Designing a nanobody against a bacterial Big-1 domain-containing protein

Target sequence: MVTVQVRWKGSNQPVKGSRVALGFDGLDRGVTSPQYTDSNGEARFSGSGTGEVYVDGTTRYTGRLDGRIVVYIPGP

Starting nanobody, numbered sequentially like the target: EVQLVESGGGLVQAGGSLRLSCAASGSISGILIFGWYRQAPGKQRVVVASISQSGKASYSNSVKGRFTISRDNAKNTVYLQMNSLKPEDTAVYYCWLIDAYFRPYWGQGTQVTVSS

Computed backbone of the complex, before any changes:
């Protein structure tokens, strides 16, 4: 289980409606179906491993994909 | 619409080298994953190499140590440097990508022929 929370870098407020996906490492790299963040800025994914978090098509995190991950995007 | 155009294929002697390029053009919303696969006559397509947006590369065991994938994000272009080529590397090589909306795209392919 991976929970990604997206926050605005400036205000530190949760971001609703961001398109989030995970890309797990490997030759046949799987990218999850996108999930849109909820009112708490959160999106949830099954599975675990290593790889990347994409927010609106941009890599915002690289590393272990397990448990809770908080990422920041530029703006308010 | 996204178009992928491969180049750099051809005929080469065993032990030689070849560099493939693939440029993505059109209405590209971003590229998360670039990669190469190949299809030899009468066989299924198999993935050869892939590279993430952050530059992390992965290779099949059959090409590891001989092939190097790289990408130029400013040019939306992926490369495959193929060294120490063997006759069994003979195939049509296709580039592919996953865009920012997780949609896959495939090129039309370029022939690589490695002679003894």
């Amino acid at each position: 289980m991976v929970t990604v929370q997206v926050r605005w870098k400036g205000s530190n407020q949760p971001v609703k409606g961001s398109r989030v996906a995970l890309g797990f490492d490997g030759l046949d790299r799987g990218v999850t179906s996108p999930q849109y963040t909820d009112s708490n800025g959160e999106a949830r994914f099954s599975g675990s491993g290593t790889g990347e978090v994409y927010v609106d098509g941009t890599t915002r995190y690289t590393g272990r994909l397990d448990g809770r991950i908080v990422v920041y995007i530029p703006g308010p | 619409e996204v178009q992928l155009v491969e180049s750099g294929g051809g005929l080469v002697q065993a032990g030689g080298s070849l560099r493939l390029s693939c440029a993505a053009s059109g209405s590209i919303s971003g590229i998360l994953i670039f990669g190469w696969y190949r299809q030899a006559p009468g066989k299924q397509r198999v993935v050869v190499a892939s590279i993430s947006q952050s530059g992390k590369a992965s290779y099949s065991n059959s090409v590891k140590g001989r092939f190097t994938i790289s990408r130029d994000n400013a040019k939306n272009t992926v490369y495959l440097q193929m060294n120490s080529l063997k006759p069994e590397d003979t195939a049509v090589y296709y580039c592919w990508l996953i865009d920012a909306y997780f949609r896959p795209y495939w090129g039309q392919g370029t022939q690589v022929t490695v002679s003894s």

All structures and binding effects here are predicted by computer, and none is measured.

Step 1. A57L, in the nanobody's CDR2, is computed to be unfavorable. The alanine only grazes target R29, and the leucine finds no lasting partner. Nanobody I33 and F102 gain some packing, but S50 loses its hydrogen bond to the target's L27 backbone, and K56 loses its backbone bond to target R29. The larger side chain may disturb how its neighbors sit against this target loop.

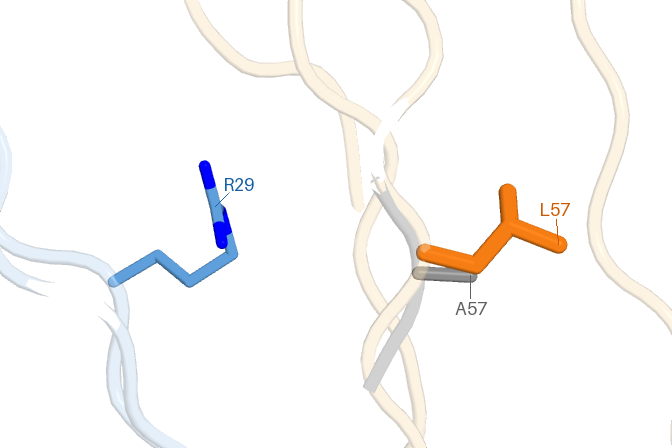
A57L is shown near target R29, with the old side chain in gray, the new one in orange and target residues in blue. These views use one predicted model apiece and draw its polar contacts as dashes; a bond that most other predictions lack is treated as absent in the text.

Step 2. With S54G+S58Y, both in CDR2, predicted affinity is lower than for the starting design, which remains the best design so far. The glycine reaches target E52 through its backbone. Where S58 rests against target L27 alone, the tyrosine spreads across D25, G26 and L27 and hydrogen-bonds to D25. Nanobody K56, however, again loses its backbone bond to target R29. Broader contact need not be better contact, although this step cannot separate the two mutations.

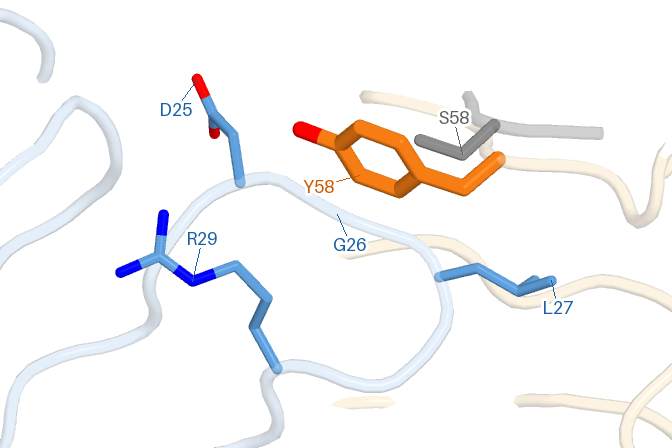
S58Y is shown with target D25, G26, L27 and R29.

Step 3. S54K leaves predicted affinity essentially unchanged and is not kept. The serine's hydrogen bond to target E52 goes, and the lysine lies against target T59 instead of pairing with the glutamate. Elsewhere, nanobody S50 gains a bond to the target's G26 backbone, while S58 loses touch with target L27. The serine at position 54 appears to be replaceable.

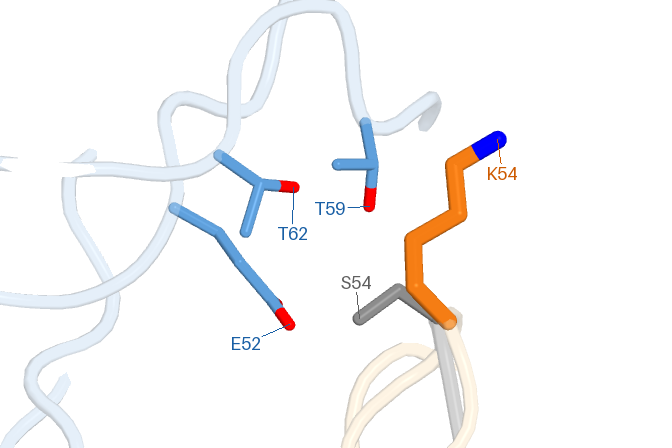
S54K is shown with target E52, T59 and T62.

Step 4. The predicted effect of F34Y+S54G is about neutral, so the starting design stays. Neither aromatic residue at CDR1 position 34 holds a contact with the target, and G54 again bonds to target E52 through its backbone. Nanobody I33 and S50 pick up contacts along the target loop from G26 to V31, to no net benefit. Since S54G is tolerated here, the tyrosine becomes the likelier cause of the loss in step 2.

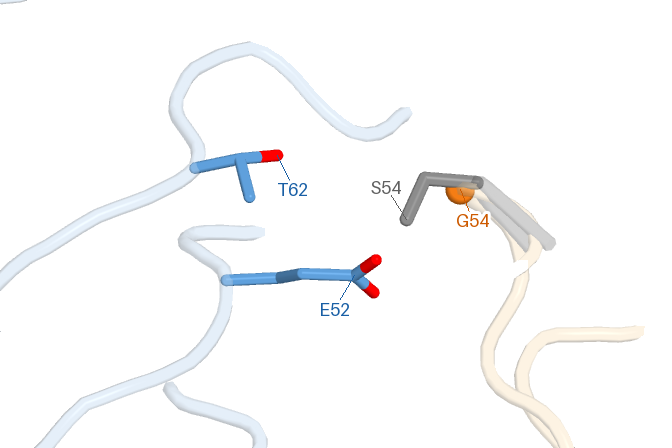
S54G is shown with target E52 and T62.

Step 5. S58D+Y101Q is predicted to boost binding, and the pair becomes part of the best design so far. Where the serine leans on target L27, D58 forms a salt bridge with target R29, sits against G26 and hydrogen-bonds to its backbone. Nanobody S50 and S52 also close in on that arginine. In CDR3, Q101 swaps the tyrosine's packing against target R19 for a hydrogen bond. A carboxylate is a natural partner for R29, but this step alone cannot assign the credit.

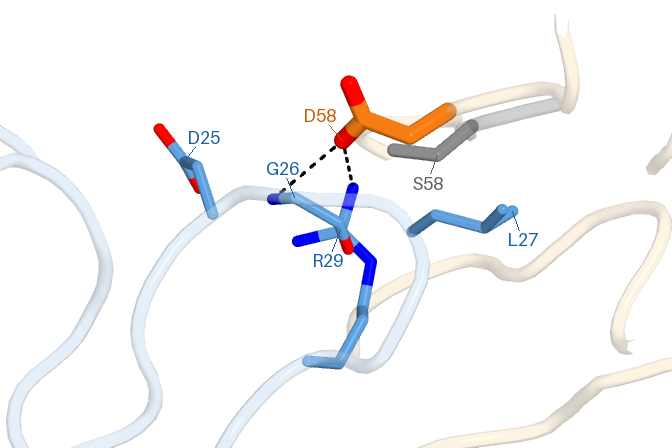
S58D is shown with target D25, G26, L27 and R29.

Step 6. Predicted affinity is lower with D58E, so the aspartate stays. Glutamate has the same charge but is one methylene longer. It still touches target G26, yet loses the backbone hydrogen bond there and the salt bridge to R29, and its carboxylate ends up near the negatively charged target D25. Nanobody S50, S52 and S54 lose contacts too. The site seems to need the charge at a particular distance from the backbone.

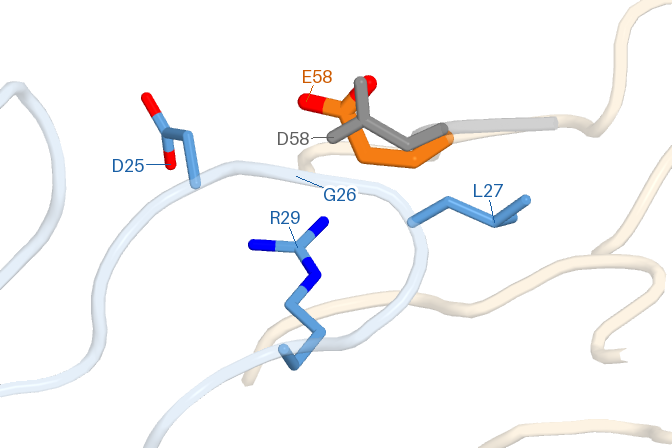
D58E is shown with target D25, G26, L27 and R29.

Step 7. I33V, in CDR1, is computed to be favorable and is carried forward. The isoleucine lies against target R29 and V31, whereas the valine keeps only R29. With no new interaction formed, the contacts do not explain the gain. The smaller branched side chain may simply fit more easily beside the arginine.

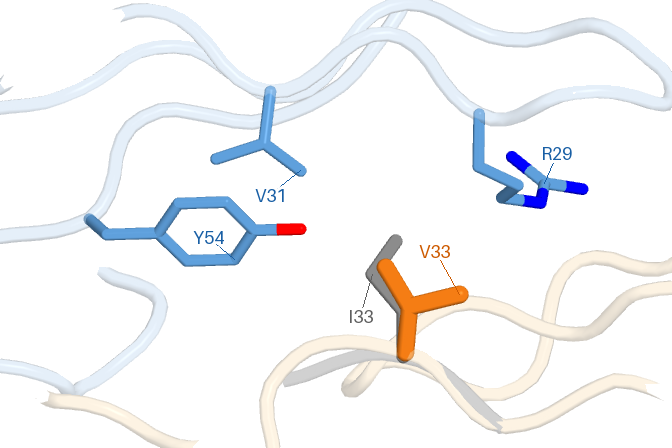
I33V is shown with target R29, V31 and Y54.

Step 8. For D58W+F102H the predicted effect is negative, and both are dropped. The tryptophan covers target D25, G26, L27 and R29 but gives up the aspartate's salt bridge and hydrogen bond, and nanobody S50 loses its hold on target G26 and R29. In CDR3, F102 spans target R19, A21, V31 and P34, while the more polar histidine retains only P34. New packing of nanobody L32 and I98 against target V31 does not make up the difference. Either mutation could be responsible.

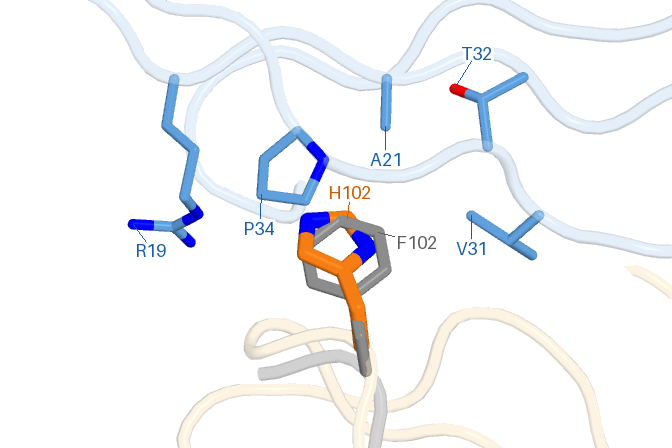
F102H is shown with target R19, A21, V31, T32 and P34.

Step 9. I51T, in CDR2, is predicted to diminish binding and is not kept. Both residues merely brush target R29, and the only other change is added packing of nanobody I98 against target V31, so the contacts offer no explanation. This position usually faces the nanobody's core, where a polar side chain might support the loop less well.

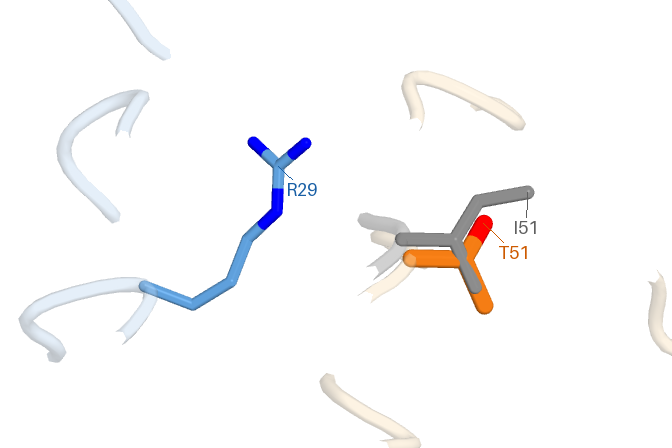
I51T is shown near target R29.

Step 10. With D58N, predicted affinity is much lower, and the aspartate again stays. Asparagine is nearly the same shape, keeps the hydrogen bond to the target's G26 backbone and touches G26 and L27. Being neutral, it cannot form the salt bridge with target R29. Nanobody V33 also comes away from that arginine, and S50 loses its bonds to the target backbone at G26 and L27. Together with step 6, this suggests that position 58 needs both the charge and the short reach of aspartate.

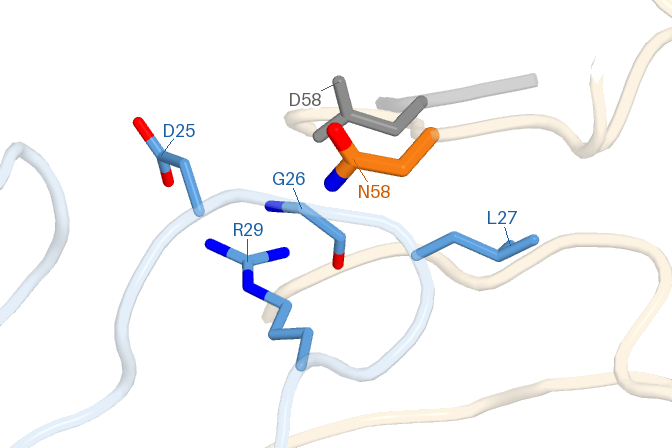
D58N is shown with target D25, G26, L27 and R29.

Step 11. K56E+D58M+F102W is computed to be strongly unfavorable and is discarded. The complex is too uncertain for its new contacts to be read, so we can only consider what is taken away. K56 forms a salt bridge with target D25, where glutamate would bring a like charge. Methionine cannot replace the ionic link from D58 to target R29, and tryptophan puts a larger ring where F102 meets target R19, A21, V31 and P34. The share of each mutation is unknown.

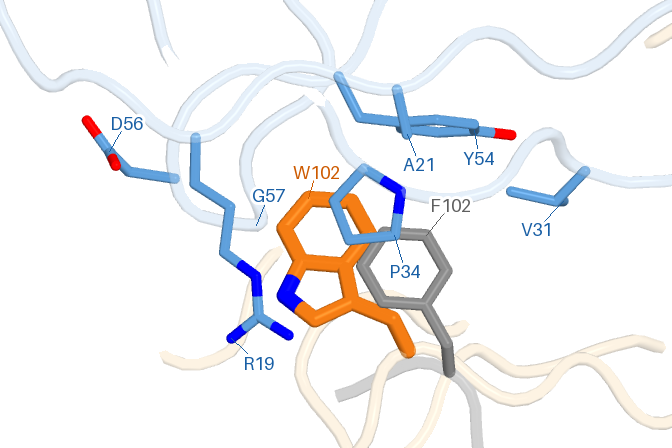
F102W is shown with target R19, A21, V31, P34, Y54, D56 and G57.

Step 12. G30N+A100S+Q101Y is predicted to boost binding greatly, and all three enter the best design so far. In CDR1, the glycine has no stable contact, but N30 sits against target G57 and hydrogen-bonds to its backbone. S100 keeps the alanine's backbone bond to target R19 and adds one from its hydroxyl. Q101 by now hardly reaches that arginine, whereas the restored tyrosine both lies against it and hydrogen-bonds to it. Nanobody V33 and I98 settle onto target V31, and Q53 onto target Y54, though F102 leaves target A21. Better anchoring of both CDR1 and CDR3 is a plausible reason, with no single mutation isolated.

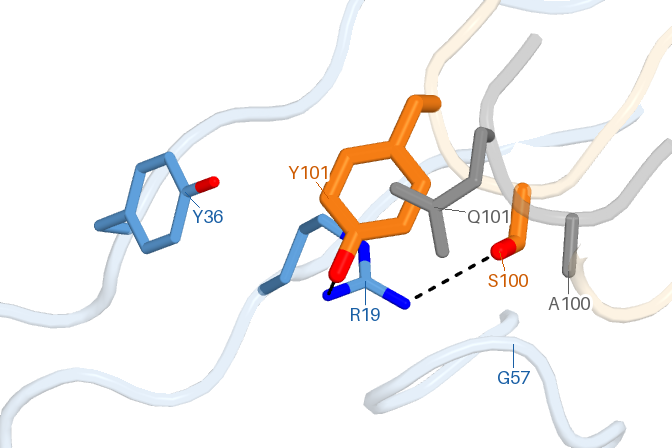
A100S and Q101Y are shown with target R19, Y36 and G57.

Step 13. The predicted effect of S54A+I98P+S100N is strongly negative, and none is retained. A54 keeps the backbone bond to target E52 but lacks the hydroxyl's bond. In CDR3, proline largely gives up the isoleucine's contact with target V31, and N100 loses the serine's hydrogen bonding to target R19. Nanobody Y101 also loses its bond to R19, and F102 slips off target P34. Because position 54 tolerates other residues in steps 3 and 4, the CDR3 mutations are the likelier cause, perhaps through proline reshaping the loop.

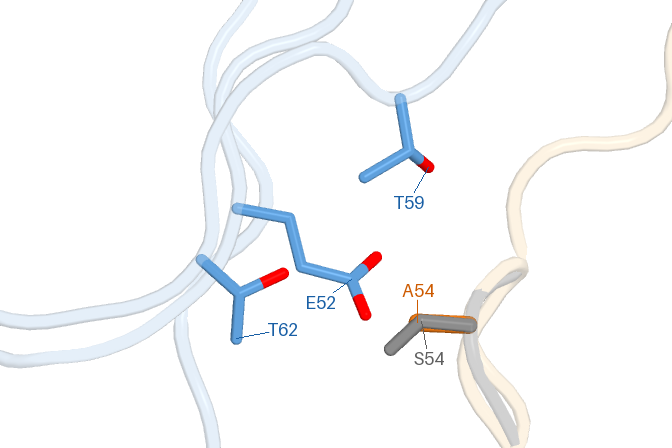
S54A is shown with target E52, T59 and T62.

Step 14. I51V+Y59A, both in CDR2, makes little difference to predicted affinity, so the best design so far stands. Before and after, position 51 only skims target R29 and position 59 only skims target L27. Nanobody D58 loses its bond to the target's G26 backbone at no evident cost. Valine is shaped like the threonine of step 9 but is nonpolar, which fits the idea that position 51 prefers a hydrophobic residue.

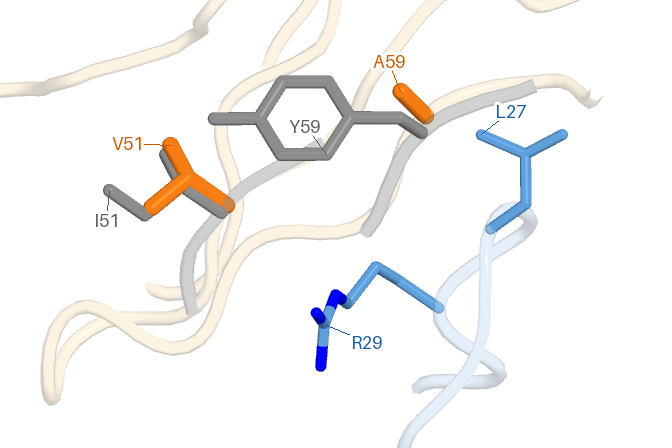
I51V and Y59A are shown with target L27 and R29.

Step 15. Predicted affinity is far lower with L32W+Q53I+K56H, which is set aside. No reliable placement of the nanobody emerges, leaving only the old contacts as a guide. L32 rests against target Y54 and G57, where tryptophan may be too bulky. Q53 hydrogen-bonds to target T59 and to the backbone of G57 and T59, which an isoleucine side chain cannot do. Histidine, shorter and mostly neutral, is a poor substitute for K56 in the salt bridge with target D25. Any or all of these could account for the loss.

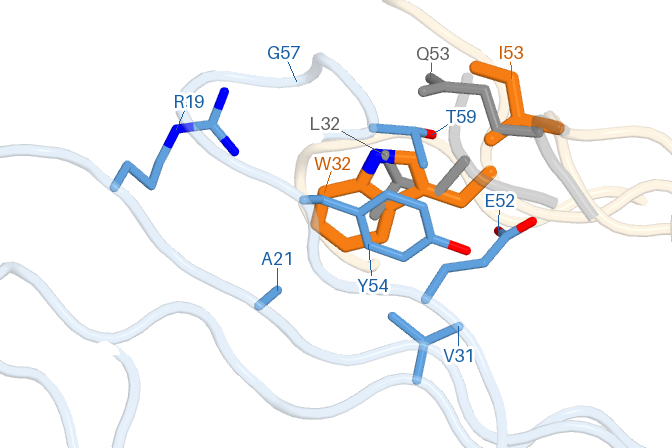
L32W and Q53I are shown with target R19, A21, V31, E52, Y54, G57 and T59.

Step 16. S52T, in CDR2, is predicted to diminish binding sharply, so the serine stays. Locally the threonine looks harmless: it keeps the hydrogen bond to target E52 and adds packing against E52 and R29, while nanobody F102 regains target A21. In CDR1, however, N30 loses its hold on target G57, and V33 leaves target V31. The extra methyl group may act as a wedge, shifting the nanobody enough to undo contacts in another loop.

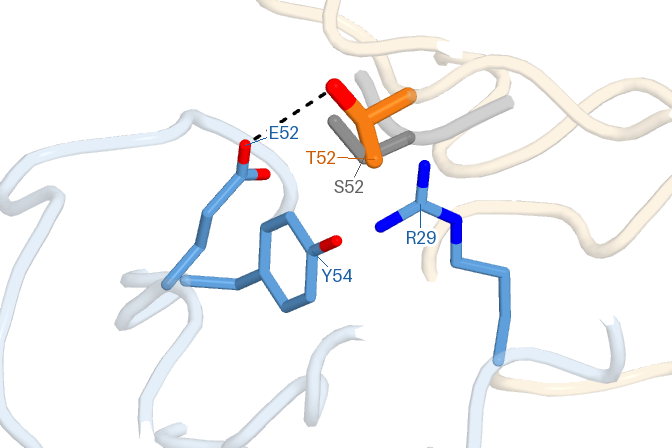
S52T is shown with target R29, E52 and Y54.

The best design overall is the one from step 12, which differs from the start by G30N+I33V+S58D+A100S. Its predicted affinity is much higher than the starting design's, and its interface is modelled with confidence.

Final nanobody: EVQLVESGGGLVQAGGSLRLSCAASGSISNILVFGWYRQAPGKQRVVVASISQSGKADYSNSVKGRFTISRDNAKNTVYLQMNSLKPEDTAVYYCWLIDSYFRPYWGQGTQVTVSS

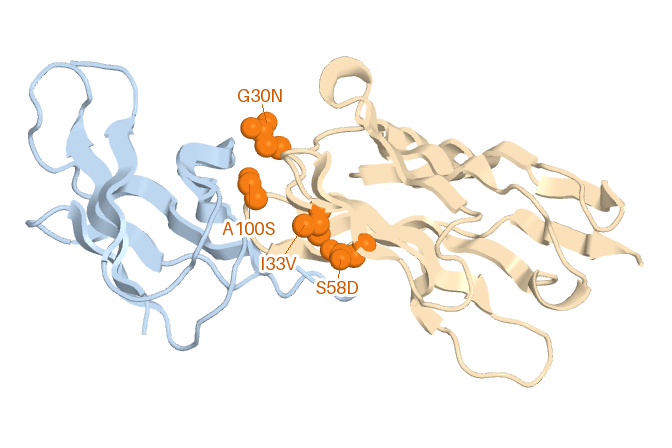
The whole final complex is shown with the target in pale blue, the nanobody in pale orange and the side chains that differ from the start as orange spheres.

The predictions favor a binder that matches the charges of the target loop from D25 to R29. The clearest preference is for aspartate at nanobody position 58, paired with target R29. Beside it, K56 pairs with target D25 and S50 hydrogen-bonds to the loop. Small side chains suit the surrounding positions: valine at 33, serine at 52 and alanine at 57.

Around this center, the favored design places N30, L32 and Q53 against the target's Y54 to T59 stretch, with the amides bonding to its backbone. S100 and Y101 offer hydrogen bonds to target R19, while the hydrophobic I98 and F102 cover the surface around target V31 and P34. These residues are changed only in combination, so their individual importance is less certain. Nanobody positions 34, 54 and 59 appear more forgiving.

The predictions argue against neutralizing or lengthening D58, adding bulk at 52 or 57, and making 51 polar. More tentatively, they discourage removing the positive charge at 56, replacing the phenylalanine at 102 or putting proline at 98. On this target, small side chains with well-placed charges and hydrogen bonds are generally predicted to do better than larger ones that merely touch more surface.